Nanobody mutations against a FAS1-like dehydratase domain

The target is a FAS1-like dehydratase domain-containing protein from Pseudomonadota, and the sequence may cover just one domain. The site spans several strands and neighbouring loops.

Target sequence: MTSYVKYNSMTEGEEFLDPPPSFQVSKEVVKKYLQSTQDVTVQLKQTTEVGECLAPPMLAAVYVIDALRTRVGPPGGIHGKQQFKFHRPAYIGETLYTSAQVLKLYEKKGRHYVEMATQTTNQQGELITTGMITRIWGQEP

Starting nanobody (VHH): QVQLQESGGGLVQAGGSLRLSCAASGNIYSLYEAGWYRQAPGKEREFVAAIYLFNKTEYADSVKGRFTISRDNAKNTVYLQMNSLKPEDTAVYYCASGTGEYWGQGTQVTVSS

Computed backbone of the complex, before any changes:
Amino acid sequence: MTSYVKYNSMTEGEEFLDPPPSFQVSKEVVKKYLQSTQDVTVQLKQTTEVGECLAPPMLAAVYVIDALRTRVGPPGGIHGKQQFKFHRPAYIGETLYTSAQVLKLYEKKGRHYVEMATQTTNQQGELITTGMITRIWGQEP
Amino acid sequence: QVQLQESGGGLVQAGGSLRLSCAASGNIYSLYEAGWYRQAPGKEREFVAAIYLFNKTEYADSVKGRFTISRDNAKNTVYLQMNSLKPEDTAVYYCASGTGEYWGQGTQVTVSS
């Protein structure tokens, strides 16, 4: 039996990702992201000759989801609304840590909704990205 | 709908202290990310302090070491403790929550020399 995070096991205010999962901002990861978006302009703006290579801000859609995937819900969950606020660019070579707090748990039309705030810092504790994500939690077997 | 209400402003002499409060109605976690901004007459609104998840804080350089932001989740309230006040701190102070969607009406802080 797969050990899922069940809707009823969560509480409002809980720290969902503890300890926060890590994510490496590598050139390979940034390259894959830019290729998948097919945005050549973003690639040109994110690279510098001085050795400071920035990750695009919307890499947050990758590293936040990657962190959330360390705690698996039942099948059938739906990714809903997602908002980000960008505070500092992430640089290639940095390690990012994403934390999450359960803000709200509610039921609507027979579906379980989970709202979470997220917070991503680098290895120096500098704030990179904050956000809010709404998900419909999967049904428990 | 979230509503924010600032309080604690007033007149104080230079070197004095004030504590501002921002109480939120509605969702108990609506202040998971919150901040203080200020606007002096004839100037643009400027950032003062912010508090994020797990009490991570940020401050404008002009207030570091003098101002402290804090949060009481049980009261759904964010505070700004302002010490060693200067006439330059005179402004209307605004509370904002979330990603900037909600703002209070502001509270006047006046620091006399």
């Amino acid at each position: 039996m797969t050990s899922y995070v069940k809707y009823n096991s969560m509480t409002e205010g809980e720290e969902f990702l503890d300890p926060p999962p890590s994510f490496q901002v590598s050139k390979e990861v940034v390259k894959k992201y830019l290729q998948s978006t097919q945005d050549v302009t973003v690639q040109l703006k994110q690279t510098t000759e001085v050795g400071e290579c920035l990750a695009p801000p919307m890499l947050a859609a990758v590293y936040v989801i990657d962190a959330l995937r360390t705690r698996v819900g039942p099948p059938g969950g739906i990714h809903g609304k997602q908002q980000f606020k960008f505070h500092r660019p992430a640089y290639i070579g940095e390690t990012l840590y994403t934390s999450a707090q359960v803000l709200k748990l509610y039921e609507k039309k027979g579906r379980h909704y989970v709202e979470m705030a997220t917070q991503t810092t680098n290895q120096q504790g500098e704030l990179i990205t904050t956000g809010m994500i709404t998900r419909i939690w999967g049904q428990e077997p | 709908q979230v509503q924010l209400q600032e309080s604690g402003g007033g007149l104080v002499q230079a070197g004095g202290s004030l504590r501002l409060s921002c109480a939120a109605s509605g969702n108990i976690y609506s202040l998971y990310e919150a901040g203080w901004y200020r606007q002096a007459p004839g100037k643009e609104r400027e950032f003062v302090a912010a508090i994020y998840l797990f009490n991570k804080t940020e401050y404008a350089d002009s207030v570091k070491g003098r101002f402290t932001i804090s949060r009481d989740n049980a009261k759904n309230t964010v505070y700004l403790q302002m010490n060693s006040l200067k006439p330059e701190d005179t402004a209307v102070y605004y509370c904002a929550s979330g990603t900037g969607e909600y703002w209070g009406q502001g509270t006047q802080v006046t620091v006399s020399s």

Numbering is sequential along each chain, with no antibody scheme. All structures and effects on binding come from computation, and none is measured experimentally.

Initially, the binder's CDR1 meets target Glu12, Gly13, Lys85, Leu103, Ala117 and Thr130, while CDR2 covers a patch that includes target Glu15, His87, Gln119 and Leu127. Each design is made from, and compared with, the best so far, called the parent.

1. With E33S and F54W, binding is expected to fall sharply relative to the parent. Binder Glu33 originally forms a salt bridge with target Lys85 and a hydrogen bond with Thr130, while binder Phe54 rests on target Glu15 and Ser99. The variant has no reliable pose. Lost charge or added bulk could be responsible.

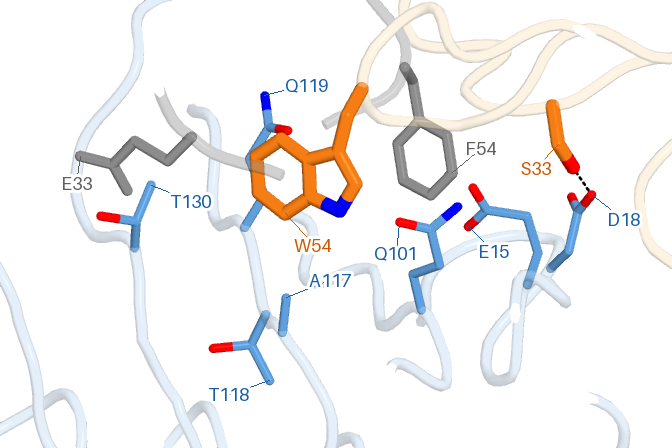
E33S and F54W, with old side chains gray, new ones orange, and target residues, including Glu15, Gln119 and Thr130, blue. These views use one predicted model apiece and draw its polar contacts as dashes; the description keeps to bonds found in a majority of the models.

2. In the F54Y and T99K variant, predicted binding is much weaker. Tyrosine adds a hydroxyl to the ring facing target Glu15 and Ser99, and lysine replaces a CDR3 threonine that has no consistent partner. No dependable pose emerges to distinguish their effects.

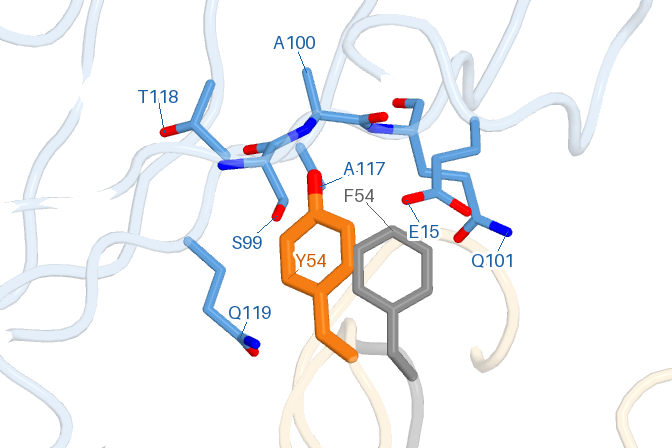
F54Y overlaid on the parent's pose, near target Glu15 and Ser99.

3. The predicted effect of T99L on affinity is beneficial. Where threonine makes no lasting contact, leucine lies against target Gln83, Thr130 and Gly131. Its longer, nonpolar side chain probably lets CDR3 cover more of the strand surface. T99L is carried forward.

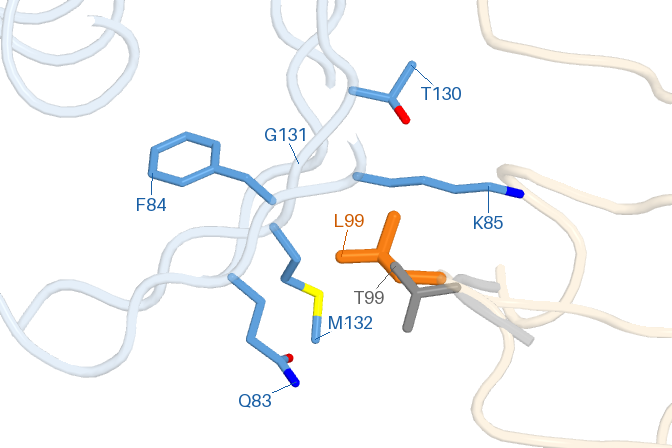
T99L beside target Gln83, Thr130 and Gly131.

4. Think of Y32R with E101N as a major downgrade to predicted binding. In the parent, Tyr32 covers target Leu103 and Ala117, while binder Glu101 only grazes target Gln83. The variant cannot be placed with confidence. Arginine may suit the nonpolar patch poorly, though its effect is not isolated.

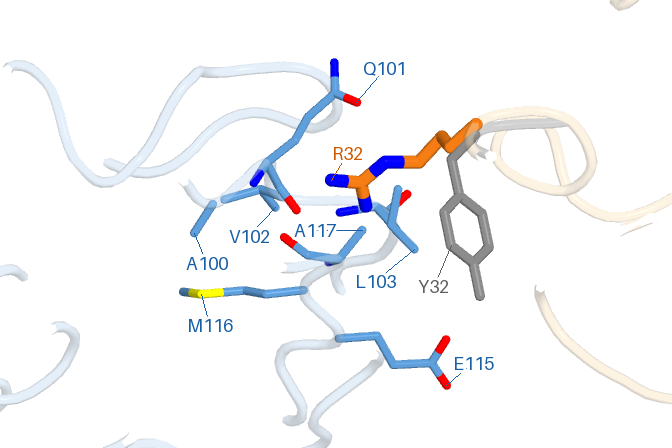
Y32R overlaid on the parent's pose, near target Leu103 and Ala117.

5. For the binder carrying E33N and Y52I, modelled association is strongly disfavored. Asparagine removes the charge that pairs with target Lys85, and isoleucine removes the CDR2 ring lying on target His87 and Leu127. Either loss could explain why no convincing pose forms.

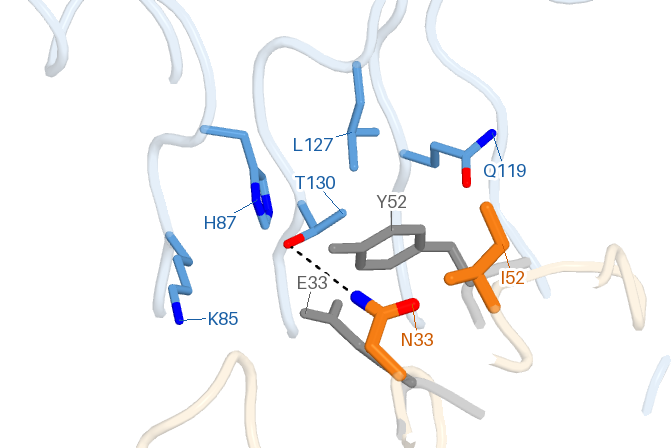
E33N and Y52I with target Lys85, His87, Leu127 and Thr130.

6. Relative to the parent, Y32W and E33S are predicted to make a far poorer binder. Tryptophan enlarges the ring at target Leu103 and Ala117, and serine cannot keep the salt bridge to target Lys85. The pose is uncertain, as in both earlier designs lacking binder Glu33, which suggests that this acid matters.

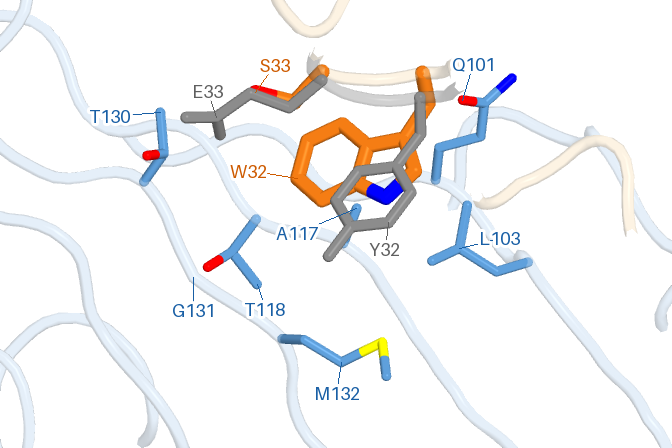
Y32W and E33S overlaid on the parent's pose, near target Leu103, Ala117 and Thr130.

7. With F54Y alone, binding is expected to drop steeply. Tyrosine touches target Glu15 and Ser99 just as phenylalanine does, so the contacts do not explain the result. This mutation may also have been enough to undermine design 2.

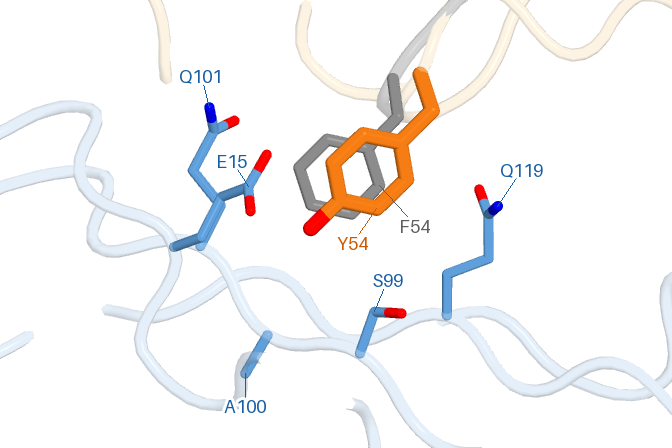
F54Y beside target Glu15 and Ser99.

8. In the L53Y and F54I variant, computed binding is far weaker. The parent's Leu53 nestles among target Gln101, Ala117, Thr118 and Gln119, with its backbone hydrogen-bonded to Gln119. Tyrosine may crowd this space, while isoleucine reshapes the contact with target Glu15 and Ser99. There is no reliable pose to confirm either idea.

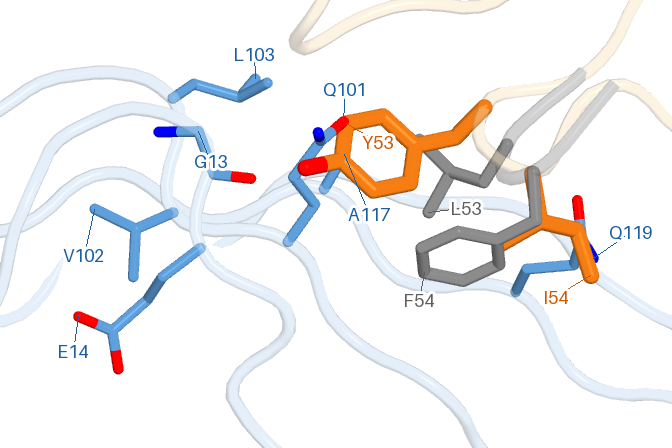
L53Y and F54I overlaid on the parent's pose, near target Gln101, Ala117 and Gln119.

9. The expected effect of K56L with G100N on affinity is beneficial. Binder Lys56 touches target Thr121 and Leu127 and hydrogen-bonds to the Gly125 backbone, whereas leucine keeps only the Leu127 contact. In CDR3, Asn100 brushes target Lys85, where glycine has no steady partner. A nonpolar match with target Leu127 may help, but neither mutation is isolated. Both are carried forward.

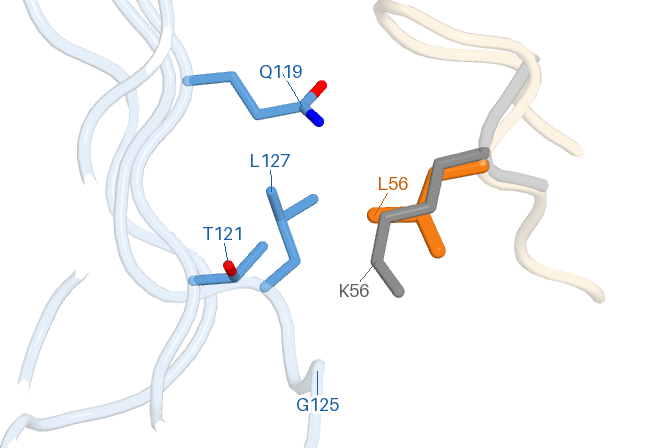
K56L beside target Thr121, Gly125 and Leu127.

10. E33L with L53D amounts to a large downgrade in modelled binding. The binder adopts a different pose, in which its Leu33 touches target Thr130 but lacks glutamate's salt bridge and hydrogen bond. Binder Asp53 hydrogen-bonds to target Thr130, giving up leucine's contacts around Ala117 and Gln119. Exchanging acidic and nonpolar character probably mismatches both sites.

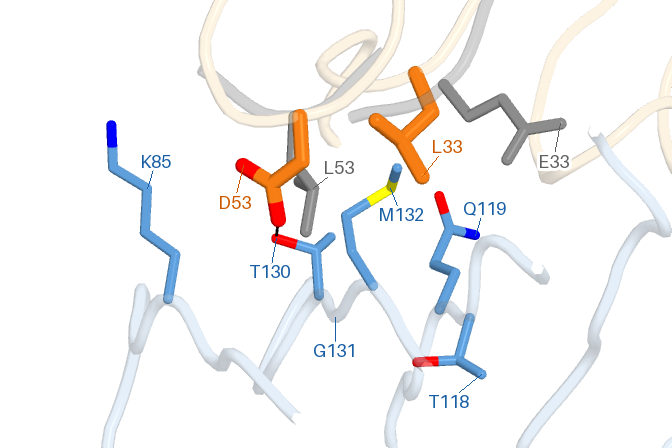
E33L and L53D near target Lys85, Gln119 and Thr130, with the parent overlaid on the new pose.

11. For the binder carrying L99N, association is predicted to be strongly disfavored. Leucine in this parent spans target Gln83, Lys85, Thr130 and Gly131. Asparagine contacts only Lys85, adding a hydrogen bond to it, and binder Glu33 loses its packing against target Thr130. The new bond apparently cannot replace broad nonpolar coverage.

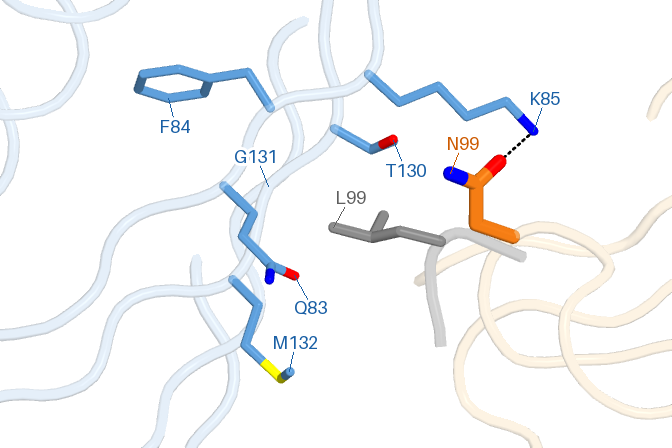
L99N beside target Gln83, Lys85, Thr130 and Gly131.

12. F54L and L56I are expected to make a much poorer binder than the parent. One removes the ring at target Glu15 and Ser99, and the other shifts the branch point of the side chain at target Leu127. Both positions stay nonpolar, so shape may matter, but the pose is too uncertain to tell.

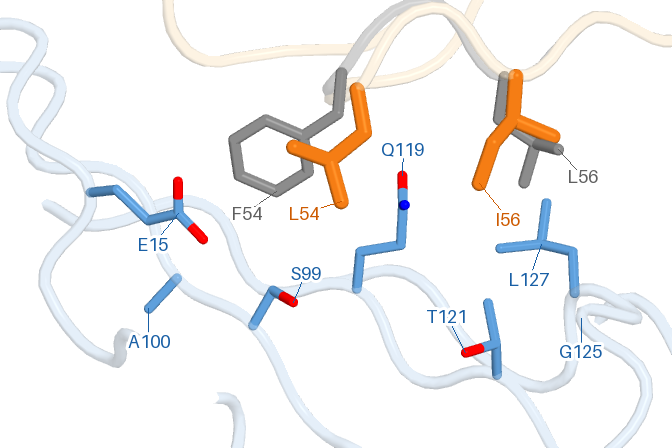
F54L and L56I overlaid on the parent's pose, near target Glu15, Ser99 and Leu127.

13. With Y52V and L53H, binding is expected to decrease greatly. Valine lacks the ring that covers target His87 and Leu127, and histidine brings a polar ring to leucine's seat by target Ala117 and Gln119. No trustworthy pose results, and either change could be the cause.

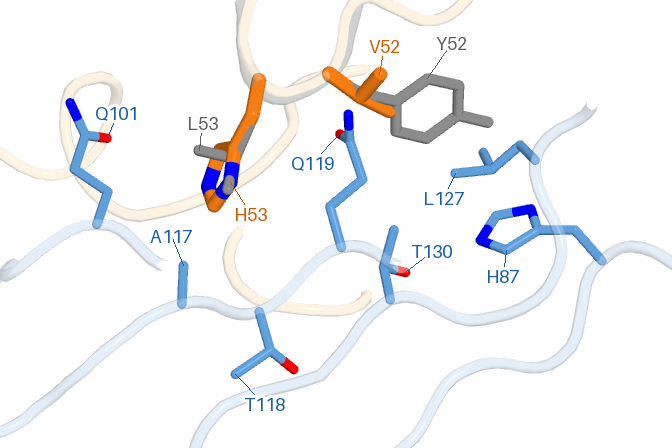
Y52V and L53H overlaid on the parent's pose, near target His87, Ala117, Gln119 and Leu127.

14. In the L31F and F54K variant, predicted binding is stronger. Binder Lys54 trades phenylalanine's packing against target Glu15 and Ser99 for a salt bridge with Glu15. Binder position 31 has no consistent contact before or after, while Tyr29 regains a hydrogen bond to the target's Glu12 backbone, also seen in the starting design. Charge pairing is a plausible explanation, although L31F could help indirectly through CDR1. Both mutations are carried forward.

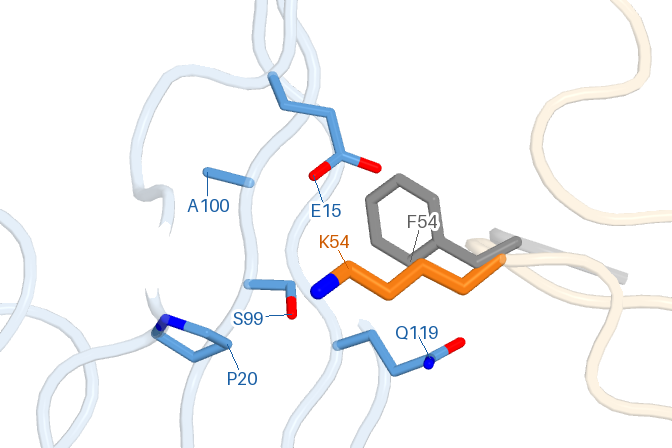
F54K beside target Glu15, Pro20 and Ser99.

15. The computed effect of L56V on affinity is detrimental. Leucine rests on target Leu127, whereas valine merely skims target Gln119. Valine is also nonpolar but seems too short to maintain the contact.

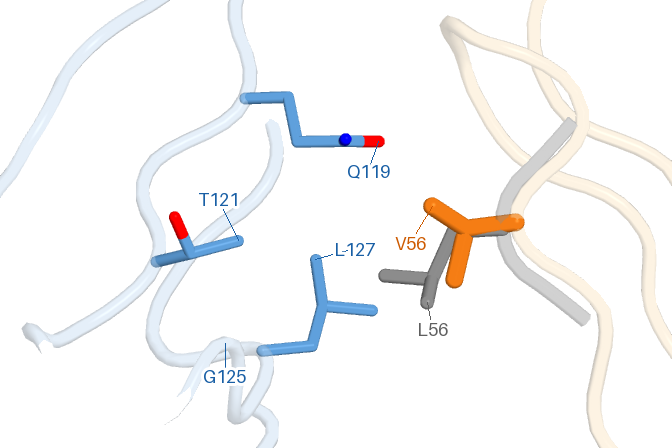
L56V beside target Gln119 and Leu127.

16. Think of Y52F with L99E as a severe downgrade to expected binding. Binder Phe52 keeps tyrosine's contacts with target His87 and Leu127. Binder Glu99 only grazes target Thr130 and Gly131, which leucine covers along with Gln83 and Phe84. Binder Glu33 also loses its hydrogen bond and packing with target Thr130. The contacts point toward L99E, though the missing hydroxyl may contribute.

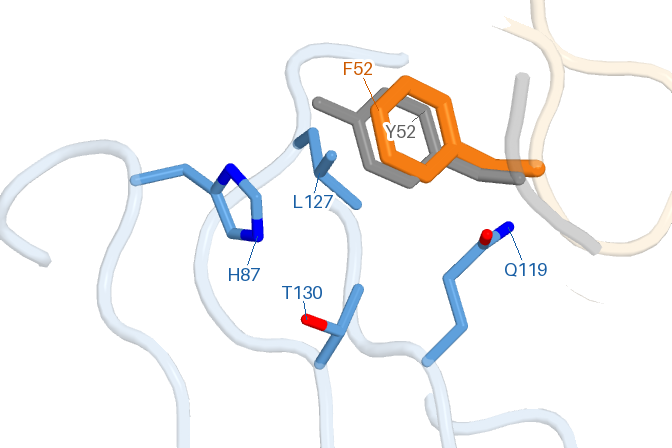
Y52F beside target His87 and Leu127.

17. For the binder carrying N27S and L56F, predicted association is disfavored. The parent's Asn27, in CDR1, hydrogen-bonds to the backbone of target Leu103, a residue the shorter serine scarcely reaches. Binder Phe56 meets target Thr121 instead of Leu127. Either lost contact could account for the decline.

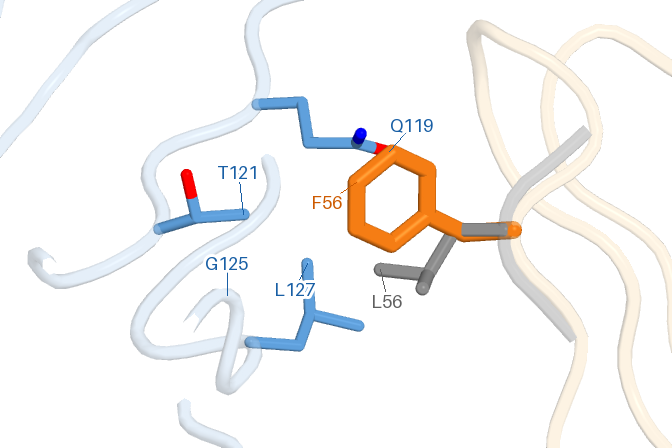
L56F beside target Thr121 and Leu127.

18. Relative to the parent, Y32V and L56M are predicted to make a far poorer binder. Valine keeps tyrosine's contact with target Leu103 but loses Ala117, and binder Glu33 no longer lies closely against target Thr130. Methionine retains target Leu127 and adds Thr121, making the smaller residue at binder position 32 the likelier cause.

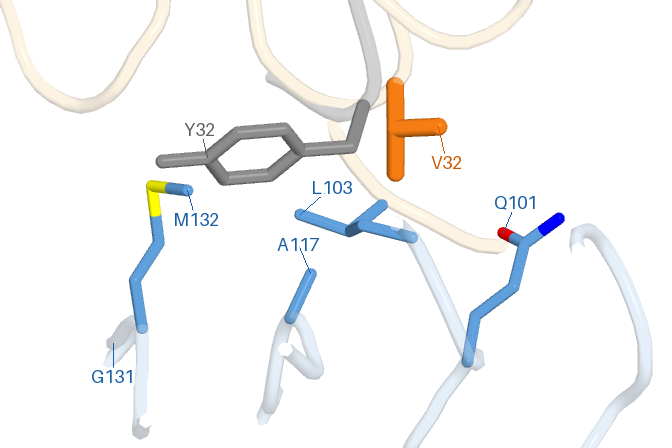
Y32V beside target Leu103 and Ala117.

The best overall is design 14, which carries L31F, F54K, K56L, T99L and G100N. It has a confidently modelled interface and is predicted to bind far better than the starting nanobody.

Final sequence: QVQLQESGGGLVQAGGSLRLSCAASGNIYSFYEAGWYRQAPGKEREFVAAIYLKNLTEYADSVKGRFTISRDNAKNTVYLQMNSLKPEDTAVYYCASGLNEYWGQGTQVTVSS

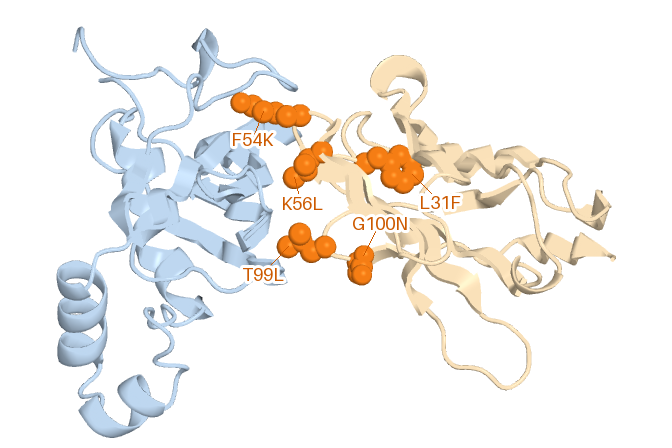
The final complex, with the target pale blue, the binder pale orange and side chains that differ from the start as orange spheres.

The predictions favor leucine at binder position 99, covering target Gln83, Phe84, Thr130 and Gly131, and at binder position 56, reaching target Leu127. Single mutations support both choices. They also favor complementary charges, with binder Glu33 facing target Lys85 and binder Lys54 facing target Glu15, although that evidence comes from paired mutations.

With the same caveat, the predictions favor keeping binder Tyr32 over target Leu103 and Ala117, binder Tyr52 over target His87 and Leu127, and binder Leu53 among target Gln101, Ala117, Thr118 and Gln119. The binder's Asn27 and Tyr29 add hydrogen bonds to the target backbone, while the separate value of its Phe31 and Asn100 is unknown.

The clearest binder changes to avoid, according to the predictions, are a small polar residue at 99, valine at 56 and tyrosine at 54. Every design that replaces binder Tyr32, Glu33, Tyr52 or Leu53 is also predicted to bind much more weakly.